The starting design was an antibody Fv set against a largely helical face of a HigA family addiction module antitoxin from Alphaproteobacteria. Every structure and change in binding described here came from a computational model judging predicted interfaces, and none was measured.

Target sequence: MNLPKTEIARRLGISRQTLYDLIEERQPVTPAMALRLGRLFGNAPEFWANLQRDLDLRTLEVRMASELAAIESIAA

Starting Fv: VH: EVQLVESGPSLVKPSQTLSLTCSVTGDSAPIHYLNWIRKFPGNKLEFMGYINQLGNTDYKPSLKSRISITRDTSKNQYFLQLNSVTAEDTATYYCARSDIPSLALLGAFLYWGQGTSVTVSS VL: DIQMTQTTSSLSASLGDGITISCRASQDIYKFLNWYQQKPDGTVKLLIYYASRLFSGVPSRFSGSGSGTDYSLTISNLEQEDIATYFCQQSDGEYLTFGGGTKLEIK

Backbone model:
């Protein structure tokens, strides 16, 4: 079944606006939300939590580019 | 990379059952839907139905009485049966996979086969 | 059912030009609008999802925009490989539906 977005929000126990904020990345997927998403879709909550972790790392990698470049690698 | 290939007969007689196979290779996603979509002459696309990673199916209501989607998980193959076909079922048939790597991709068809043309004619 | 309308069935344009393809929904679809490219050999690829997000591997000369009922796909710096039919598709409703397609020809 293709669930309408209103039904997805209802089953997650959140507003439609909260669902859009998650999709727009204006609101992070918290561990609590990852648990709710795992229950809804029938997969491991870690899947959703790891998506958020990967987003955070890529965001910070860009923001911190100069800071990271200043760290001398011991692998070099 | 996910690859999908449709196979089956190119000609089916009216009132018979159309049977198609979708063979899938490549990476598996934890949540995925295998969809069947057809394109009629004149470029009209129609979503027909899906089977998900748990084996659950859902079908377009207008087809529900005639359609069956099944799978063989050991061979990573998916099957479409459409009963009692008429000339109106003449179309190019595609299998397409919907993965859910993010909420923004819900309901999108991420990977498509190249399609197989089926003509229903006596 | 949410009906998707692409009023232009065919476009002709020159290499290097930009073009815009329009898609209208019969009701608000809250940016759940996807764009697909079908090349003459039958190959279908997802280009844009969630109205404006570029799918992995798609050239940046493709872009999408819109909200509510009105959506657009823009292709800049047209190349020969862009000869294709372009379909919009909504994923907000209970049943997924497609626009009628817009065929792009280069000349």
């Amino acid at each position: 079944m293709n669930l309408p977005k209103t039904e997805i929000a209802r089953r997650l126990g959140i507003s439609r606006q909260t669902l859009y904020d998650l999709i727009e990345e204006r609101q992070p997927v918290t561990p609590a939300m990852a648990l709710r998403l795992g229950r809804l879709f029938g997969n491991a909550p870690e899947f959703w939590a790891n998506l958020q972790r990967d987003l955070d790392l890529r965001t910070l990698e860009v923001r911190m580019a100069s800071e990271l470049a200043a760290i001398e690698s011991i692998a070099a | 990379e996910v690859q999908l290939v449709e196979s089956g007969p190119s000609l089916v007689k009216p009132s018979q059952t159309l049977s198609l196979t979708c063979s899938v290779t490549g990476d598996s996603a934890p949540i995925h839907y295998l969809n069947w979509i057809r394109k009629f002459p004149g470029n009209k696309l129609e979503f027909m139905g899906y089977i998900n990673q748990l084996g659950n199916t859902d079908y377009k209501p207008s087809l529900k009485s005639r359609i069956s989607i099944t799978r063989d998980t050991s061979k990573n193959q998916y099957f479409l049966q459409l009963n009692s076909v008429t000339a109106e079922d003449t179309a190019t048939y595609y299998c397409a996979r919907s993965d859910i790597p993010s909420l923004a991709l819900l309901g999108a068809f991420l990977y498509w086969g190249q399609g197989t043309s089926v003509t229903v004619s006596s | 059912d949410i009906q998707m309308t692409q009023t232009t069935s065919s476009l002709s344009a020159s290499l290097g030009d930009g073009i815009t393809i329009s898609c209208r929904a019969s009701q608000d679809i809250y940016k759940f609008l996807n764009w697909y490219q079908q090349k003459p050999d039958g190959t279908v690829k997802l280009l844009i999802y969630y109205a404006s997000r570029l799918f992995s591997g798609v050239p940046s000369r493709f872009s999408g925009s819109g909200s509510g009922t009105d959506y657009s796909l823009t292709i800049s710096n047209l190349e020969q490989e862009d000869i294709a039919t372009y379909f919009c598709q909504q994923s907000d409703g209970e049943y997924l539906t497609f626009g009628g397609g817009t065929k792009l020809e280069i000349k």

Numbering is sequential along each chain, with H: and L: marking the binder's heavy and light chains and target residues left unprefixed.

From CDR-H3, H:Leu103 nestled among Ile23, Leu37, Phe41 and Trp48, while H:Ile100 and H:Leu106 also leaned on Phe41. L:Phe32 and L:Tyr50 lay against Ile23, and L:Lys31 formed a salt bridge with Glu24. CDR-H2 and CDR-L3 met the target's N-terminus.

The first candidate changed L:Ser91 to Asn, and predicted affinity was essentially unchanged. Both residues hydrogen-bonded to Lys5 through their own backbone, which probably made the side chain matter little. The starting design was kept.

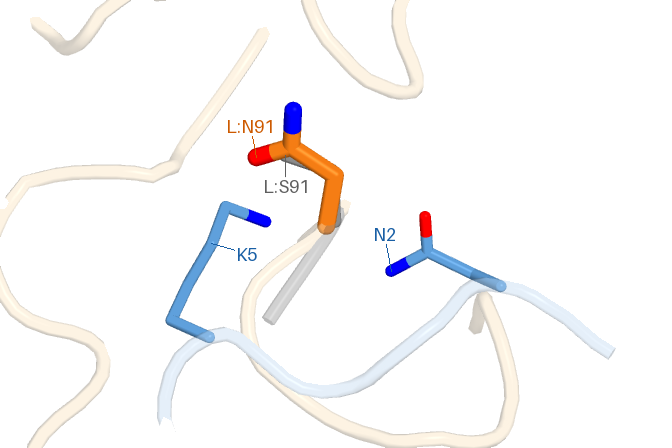
L:Ser91 to Asn beside Asn2 and Lys5, with the old side chain gray, the new one orange and target residues blue. These views use one predicted model apiece and draw its polar contacts as dashes; the text goes by what most predictions agree on, which may be fewer bonds.

The next combined H:Ser102 to His, L:Asp92 to Lys and L:Tyr95 to Phe, and it underperformed badly in silico. No reliable pose emerged. The aspartate had been near Lys5 and Arg16, so a lysine there may have been repelled, though its effect could not be separated from the others.

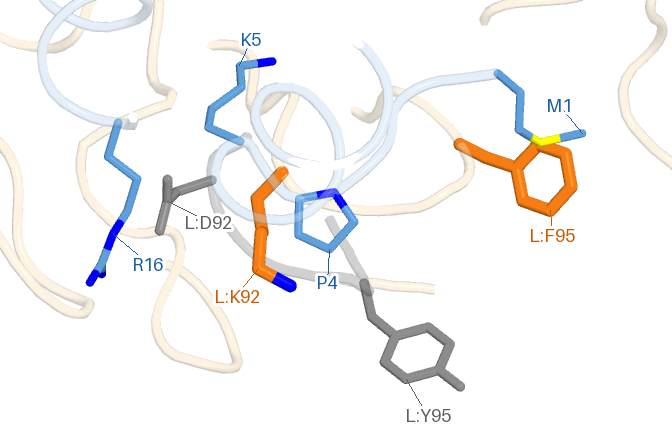
L:Asp92 to Lys and L:Tyr95 to Phe, with Met1, Pro4, Lys5 and Arg16.

With L:Leu96 to His, the modelled interaction got stronger. The leucine had rested on Asn2, whereas histidine hydrogen-bonded to the backbone of Met1, plausibly offering that loop a useful polar partner. Around it, H:Tyr33 gained contact with Met1, and H:Phe47 and H:Tyr50 with Asn2, while H:Asp58 and L:Gly93 lost their hydrogen bonds to the terminus. This became the best design so far.

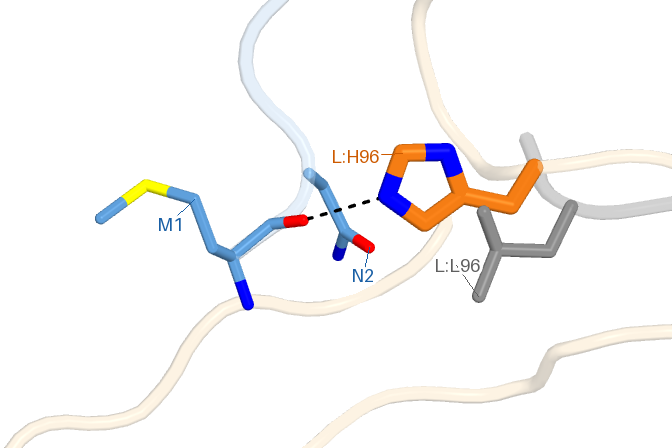
L:Leu96 to His next to Met1 and Asn2.

Changing H:Leu106 to Phe and L:Tyr50 to Leu decreased predicted affinity, and the pair was dropped. The binder's placement was uncertain, leaving only the old contacts as a guide. Phenylalanine may have crowded the space by Lys5 and Phe41, and leucine could not have supplied the tyrosine's hydrogen bond to Glu24.

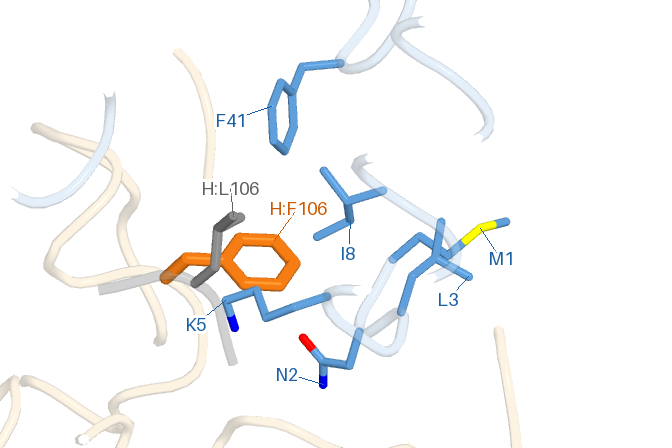
H:Leu106 to Phe among target residues including Lys5, Ile8 and Phe41.

A candidate carrying H:Ser102 to Thr, L:Tyr95 to Pro and L:His96 to Pro underperformed in silico. Its geometry remained unresolved. L:Tyr95 had been lying against Asn2 and L:His96 bonding to Met1; consecutive prolines would remove those side chains and might also distort CDR-L3. None was retained.

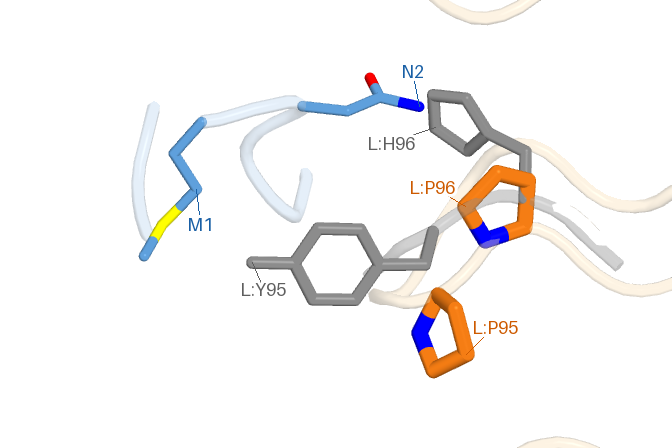
L:His96 to Pro and L:Tyr95 to Pro, with Met1 and Asn2.

H:Leu103 to Asp, together with L:Phe32 to Ile, made the modelled interaction far weaker, with no dependable pose. Burying a carboxylate among Ile23, Leu37, Phe41 and Trp48 would probably cost its hydration without supplying a counter-charge. Losing the ring that had covered Lys5, Tyr20 and Ile23 may have contributed too.

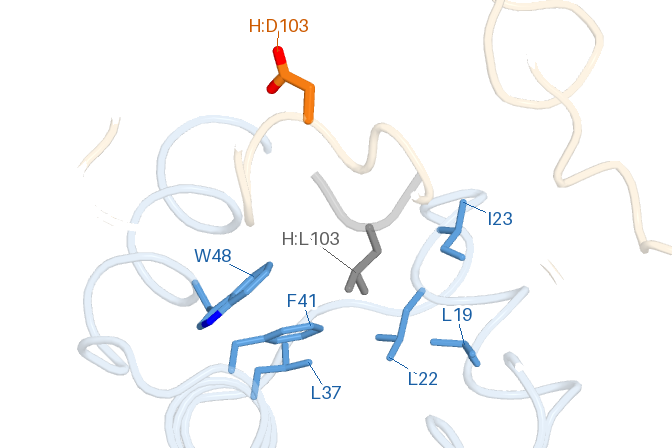
H:Leu103 to Asp, laid onto the earlier design's pose, among residues including Ile23, Leu37, Phe41 and Trp48.

Next came H:Gln53 to Tyr, and predicted affinity decreased. Glutamine had only grazed Phe41, while tyrosine made a hydrogen bond to its backbone, so the contacts did not explain the loss. Glutamine stayed.

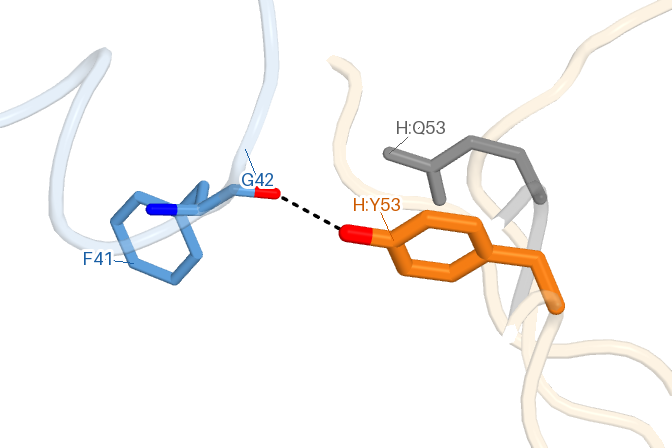
H:Gln53 to Tyr beside Phe41 and Gly42.

Pairing H:Ile31 to Phe with L:Asp92 to Tyr decreased predicted affinity sharply. The complex could not be modelled with confidence. In the best design so far, L:Asp92 had a main-chain hydrogen bond with Lys5 and a salt bridge with Arg16, and a neutral tyrosine could not keep that bridge. Phenylalanine may also have been too bulky where isoleucine had met Phe41 and Asn43.

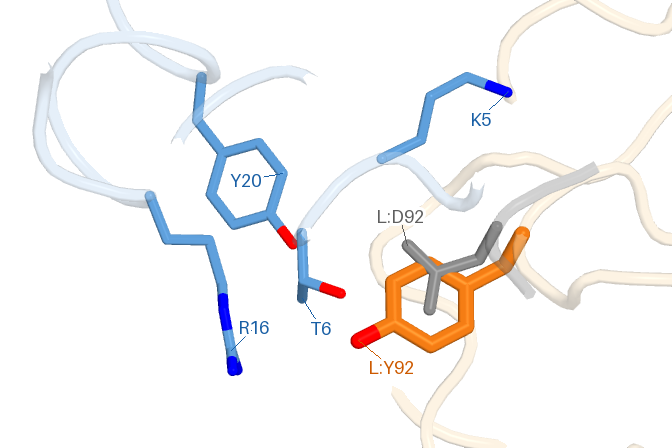
L:Asp92 to Tyr, with Lys5, Thr6, Arg16 and Tyr20.

After L:Gly93 to Asp, the modelled interaction got weaker. The aspartate merely brushed Pro4, and Asn2 lost its packing against H:Phe47 and L:Tyr95, although its backbone gained a hydrogen bond from H:Tyr50. Glycine, which was kept, may have suited the shape of the loop better.

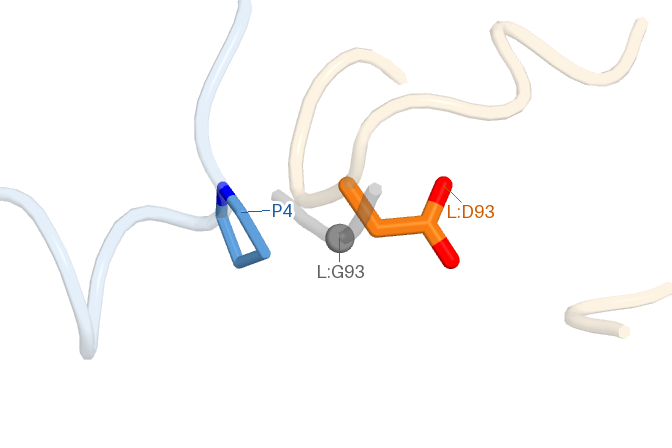
L:Gly93 to Asp near Pro4.

The candidate with H:Leu54 to Lys and H:Ala104 to Lys outperformed the best design so far in silico. Where alanine had scarcely reached Ile23, H:Lys104 hydrogen-bonded to its backbone and formed a salt bridge with Glu25. L:Arg53 gave up its own bond to Ile23, and L:Asp92 gained one to Tyr20. H:Lys54 only skimmed Gly42, making H:Lys104 the likelier contributor, though neither was tested alone. Both were carried forward.

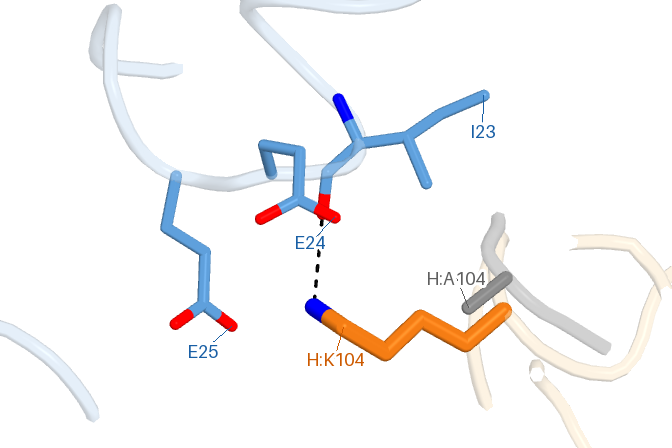
H:Ala104 to Lys beside Ile23, Glu24 and Glu25.

On that background, H:Pro101 to Leu increased predicted affinity and was adopted. Neither residue did more than graze the target's Phe47 and Leu51, so direct contact gave no explanation. Removing proline may have let CDR-H3 settle differently. Elsewhere, H:Ile31 reached the target's Phe47, and H:Phe47 and L:His96 gained contacts with Asn2, while H:Ile100 left Phe41 and L:Asp92 lost its bridge to Arg16.

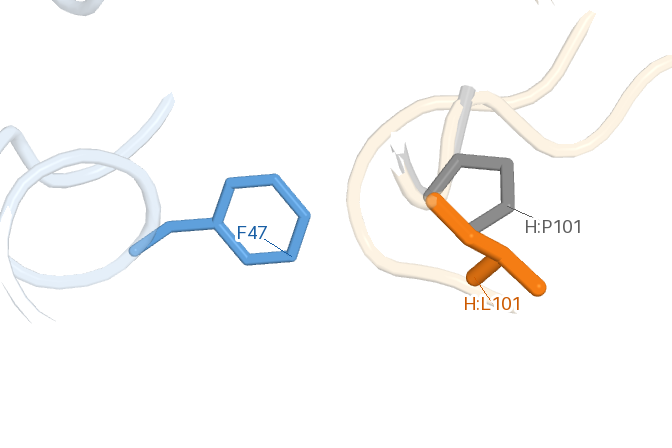
H:Pro101 to Leu near the target's Phe47.

Combining H:Lys54 to Asn, H:Ser102 to Lys and H:Lys104 to Ala weakened the modelled interaction. Position H:54 lost the contact it had by then made with Gly42, and alanine forfeited the bonds to Ile23 and Glu25. The new H:Lys102 hardly engaged Leu51, suggesting that a positive charge in this loop helped only where it could reach a partner. The set was discarded.

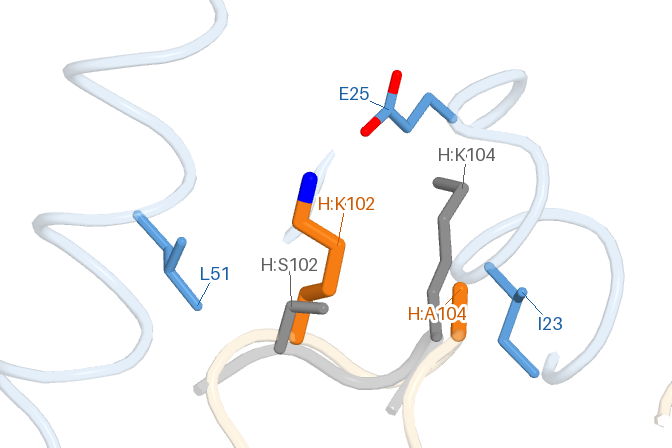
H:Lys104 to Ala and H:Ser102 to Lys, with Ile23, Glu25 and Leu51.

For H:Tyr50 to Ser, H:Ser102 to Thr and L:Phe32 to His, predicted affinity increased, and all three were kept. Serine gave up the tyrosine's packing against Met1 and Asn2, and threonine stayed at the fringe of Leu51. Histidine preserved a flat ring against Lys5 and Ile23 but no longer lay on Tyr20. The L:Asp92 salt bridge to Arg16 returned, which may have helped, since contacts at the replaced positions did not account for the gain.

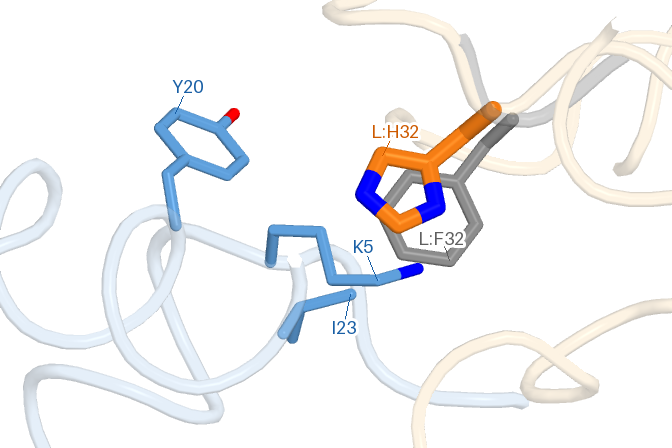
L:Phe32 to His beside Lys5, Tyr20 and Ile23.

H:Tyr33 to Asn came with L:His96 to Leu, and the modelled interaction got stronger. Tyrosine had simply rested on Asn2, whereas asparagine hydrogen-bonded to it and to the backbone of Met1, and also packed against Met1. The restored leucine still touched Asn2 but lacked histidine's hydrogen bond. The small amide may have taken over the polar role at the terminus, making the once helpful histidine dispensable. This became the best design so far.

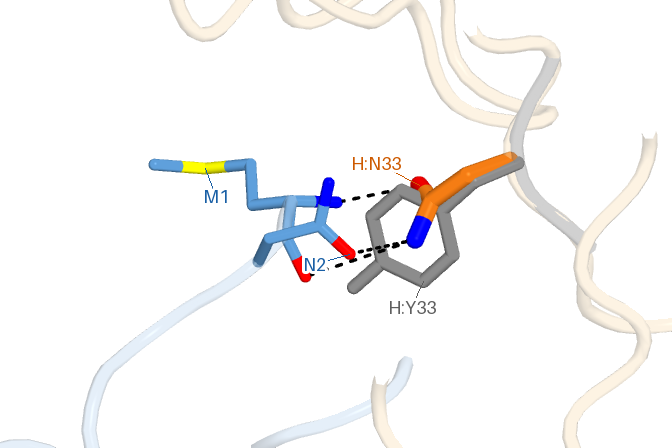
H:Tyr33 to Asn next to Met1 and Asn2.

A candidate with H:Leu101 to Thr and H:Lys104 to Ser underperformed by a wide margin in silico. Threonine was as peripheral as leucine had been, but the short, neutral serine lost both the Ile23 hydrogen bond and the Glu25 salt bridge. L:Arg53 regained its bond to Ile23, while H:Asn33 lost its bond to Met1 and H:Asn35 its bond to Asn2. This again pointed to H:Lys104, without isolating it.

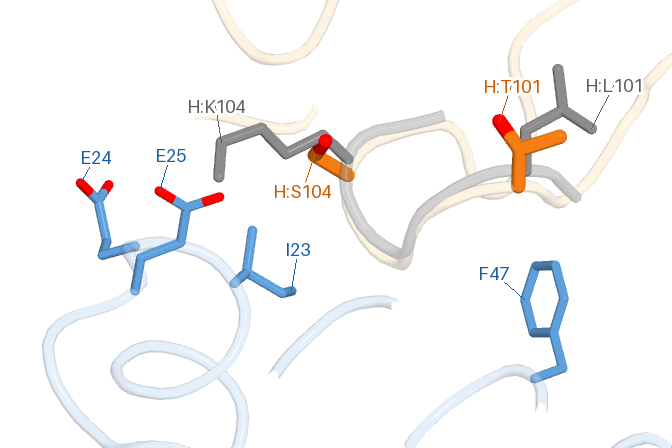
H:Lys104 to Ser and H:Leu101 to Thr, with the target's Ile23, Glu24, Glu25 and Phe47.

The best design overall was therefore the one that introduced H:Asn33. It also carried H:Ser50, H:Lys54, H:Leu101, H:Thr102, H:Lys104 and L:His32, with L:Leu96 back as it began. Its interface was confidently modelled, and its predicted affinity was far above that of the starting design.

Final Fv: VH: EVQLVESGPSLVKPSQTLSLTCSVTGDSAPIHNLNWIRKFPGNKLEFMGSINQKGNTDYKPSLKSRISITRDTSKNQYFLQLNSVTAEDTATYYCARSDILTLKLLGAFLYWGQGTSVTVSS VL: DIQMTQTTSSLSASLGDGITISCRASQDIYKHLNWYQQKPDGTVKLLIYYASRLFSGVPSRFSGSGSGTDYSLTISNLEQEDIATYFCQQSDGEYLTFGGGTKLEIK

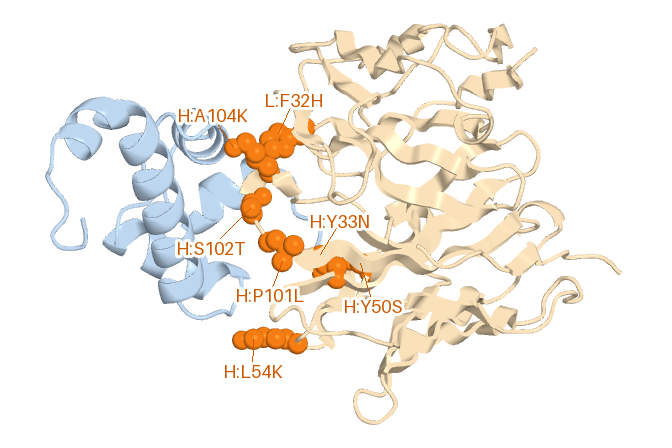
The whole final complex, with the target pale blue, the binder pale orange and side chains that differ from the start as orange spheres.

Taken together, the predictions favored a hydrophobic center with well-placed polar groups around it. Aliphatic side chains at H:31, H:100, H:103 and H:106 covered Phe41 and its neighbors, and rings at L:32 and L:50 lay over Ile23. At the rim, the preferred charges complemented the target's: H:Lys104 for Glu25, L:Lys31 for Glu24 and L:Asp92 for Arg16. Met1 and Asn2 were best served by small hydrogen-bonding residues such as H:Asn33, H:Asn35 and H:Ser50, and leucine was preferred to proline at H:101.

The predictions disfavored tyrosine at H:53 and aspartate at L:93, each tested alone. On the less certain evidence of combined replacements, they also argued against a charge at H:103, bulkier rings at H:31 or H:106, consecutive prolines in CDR-L3, and giving up either the acid at L:92 or the lysine at H:104.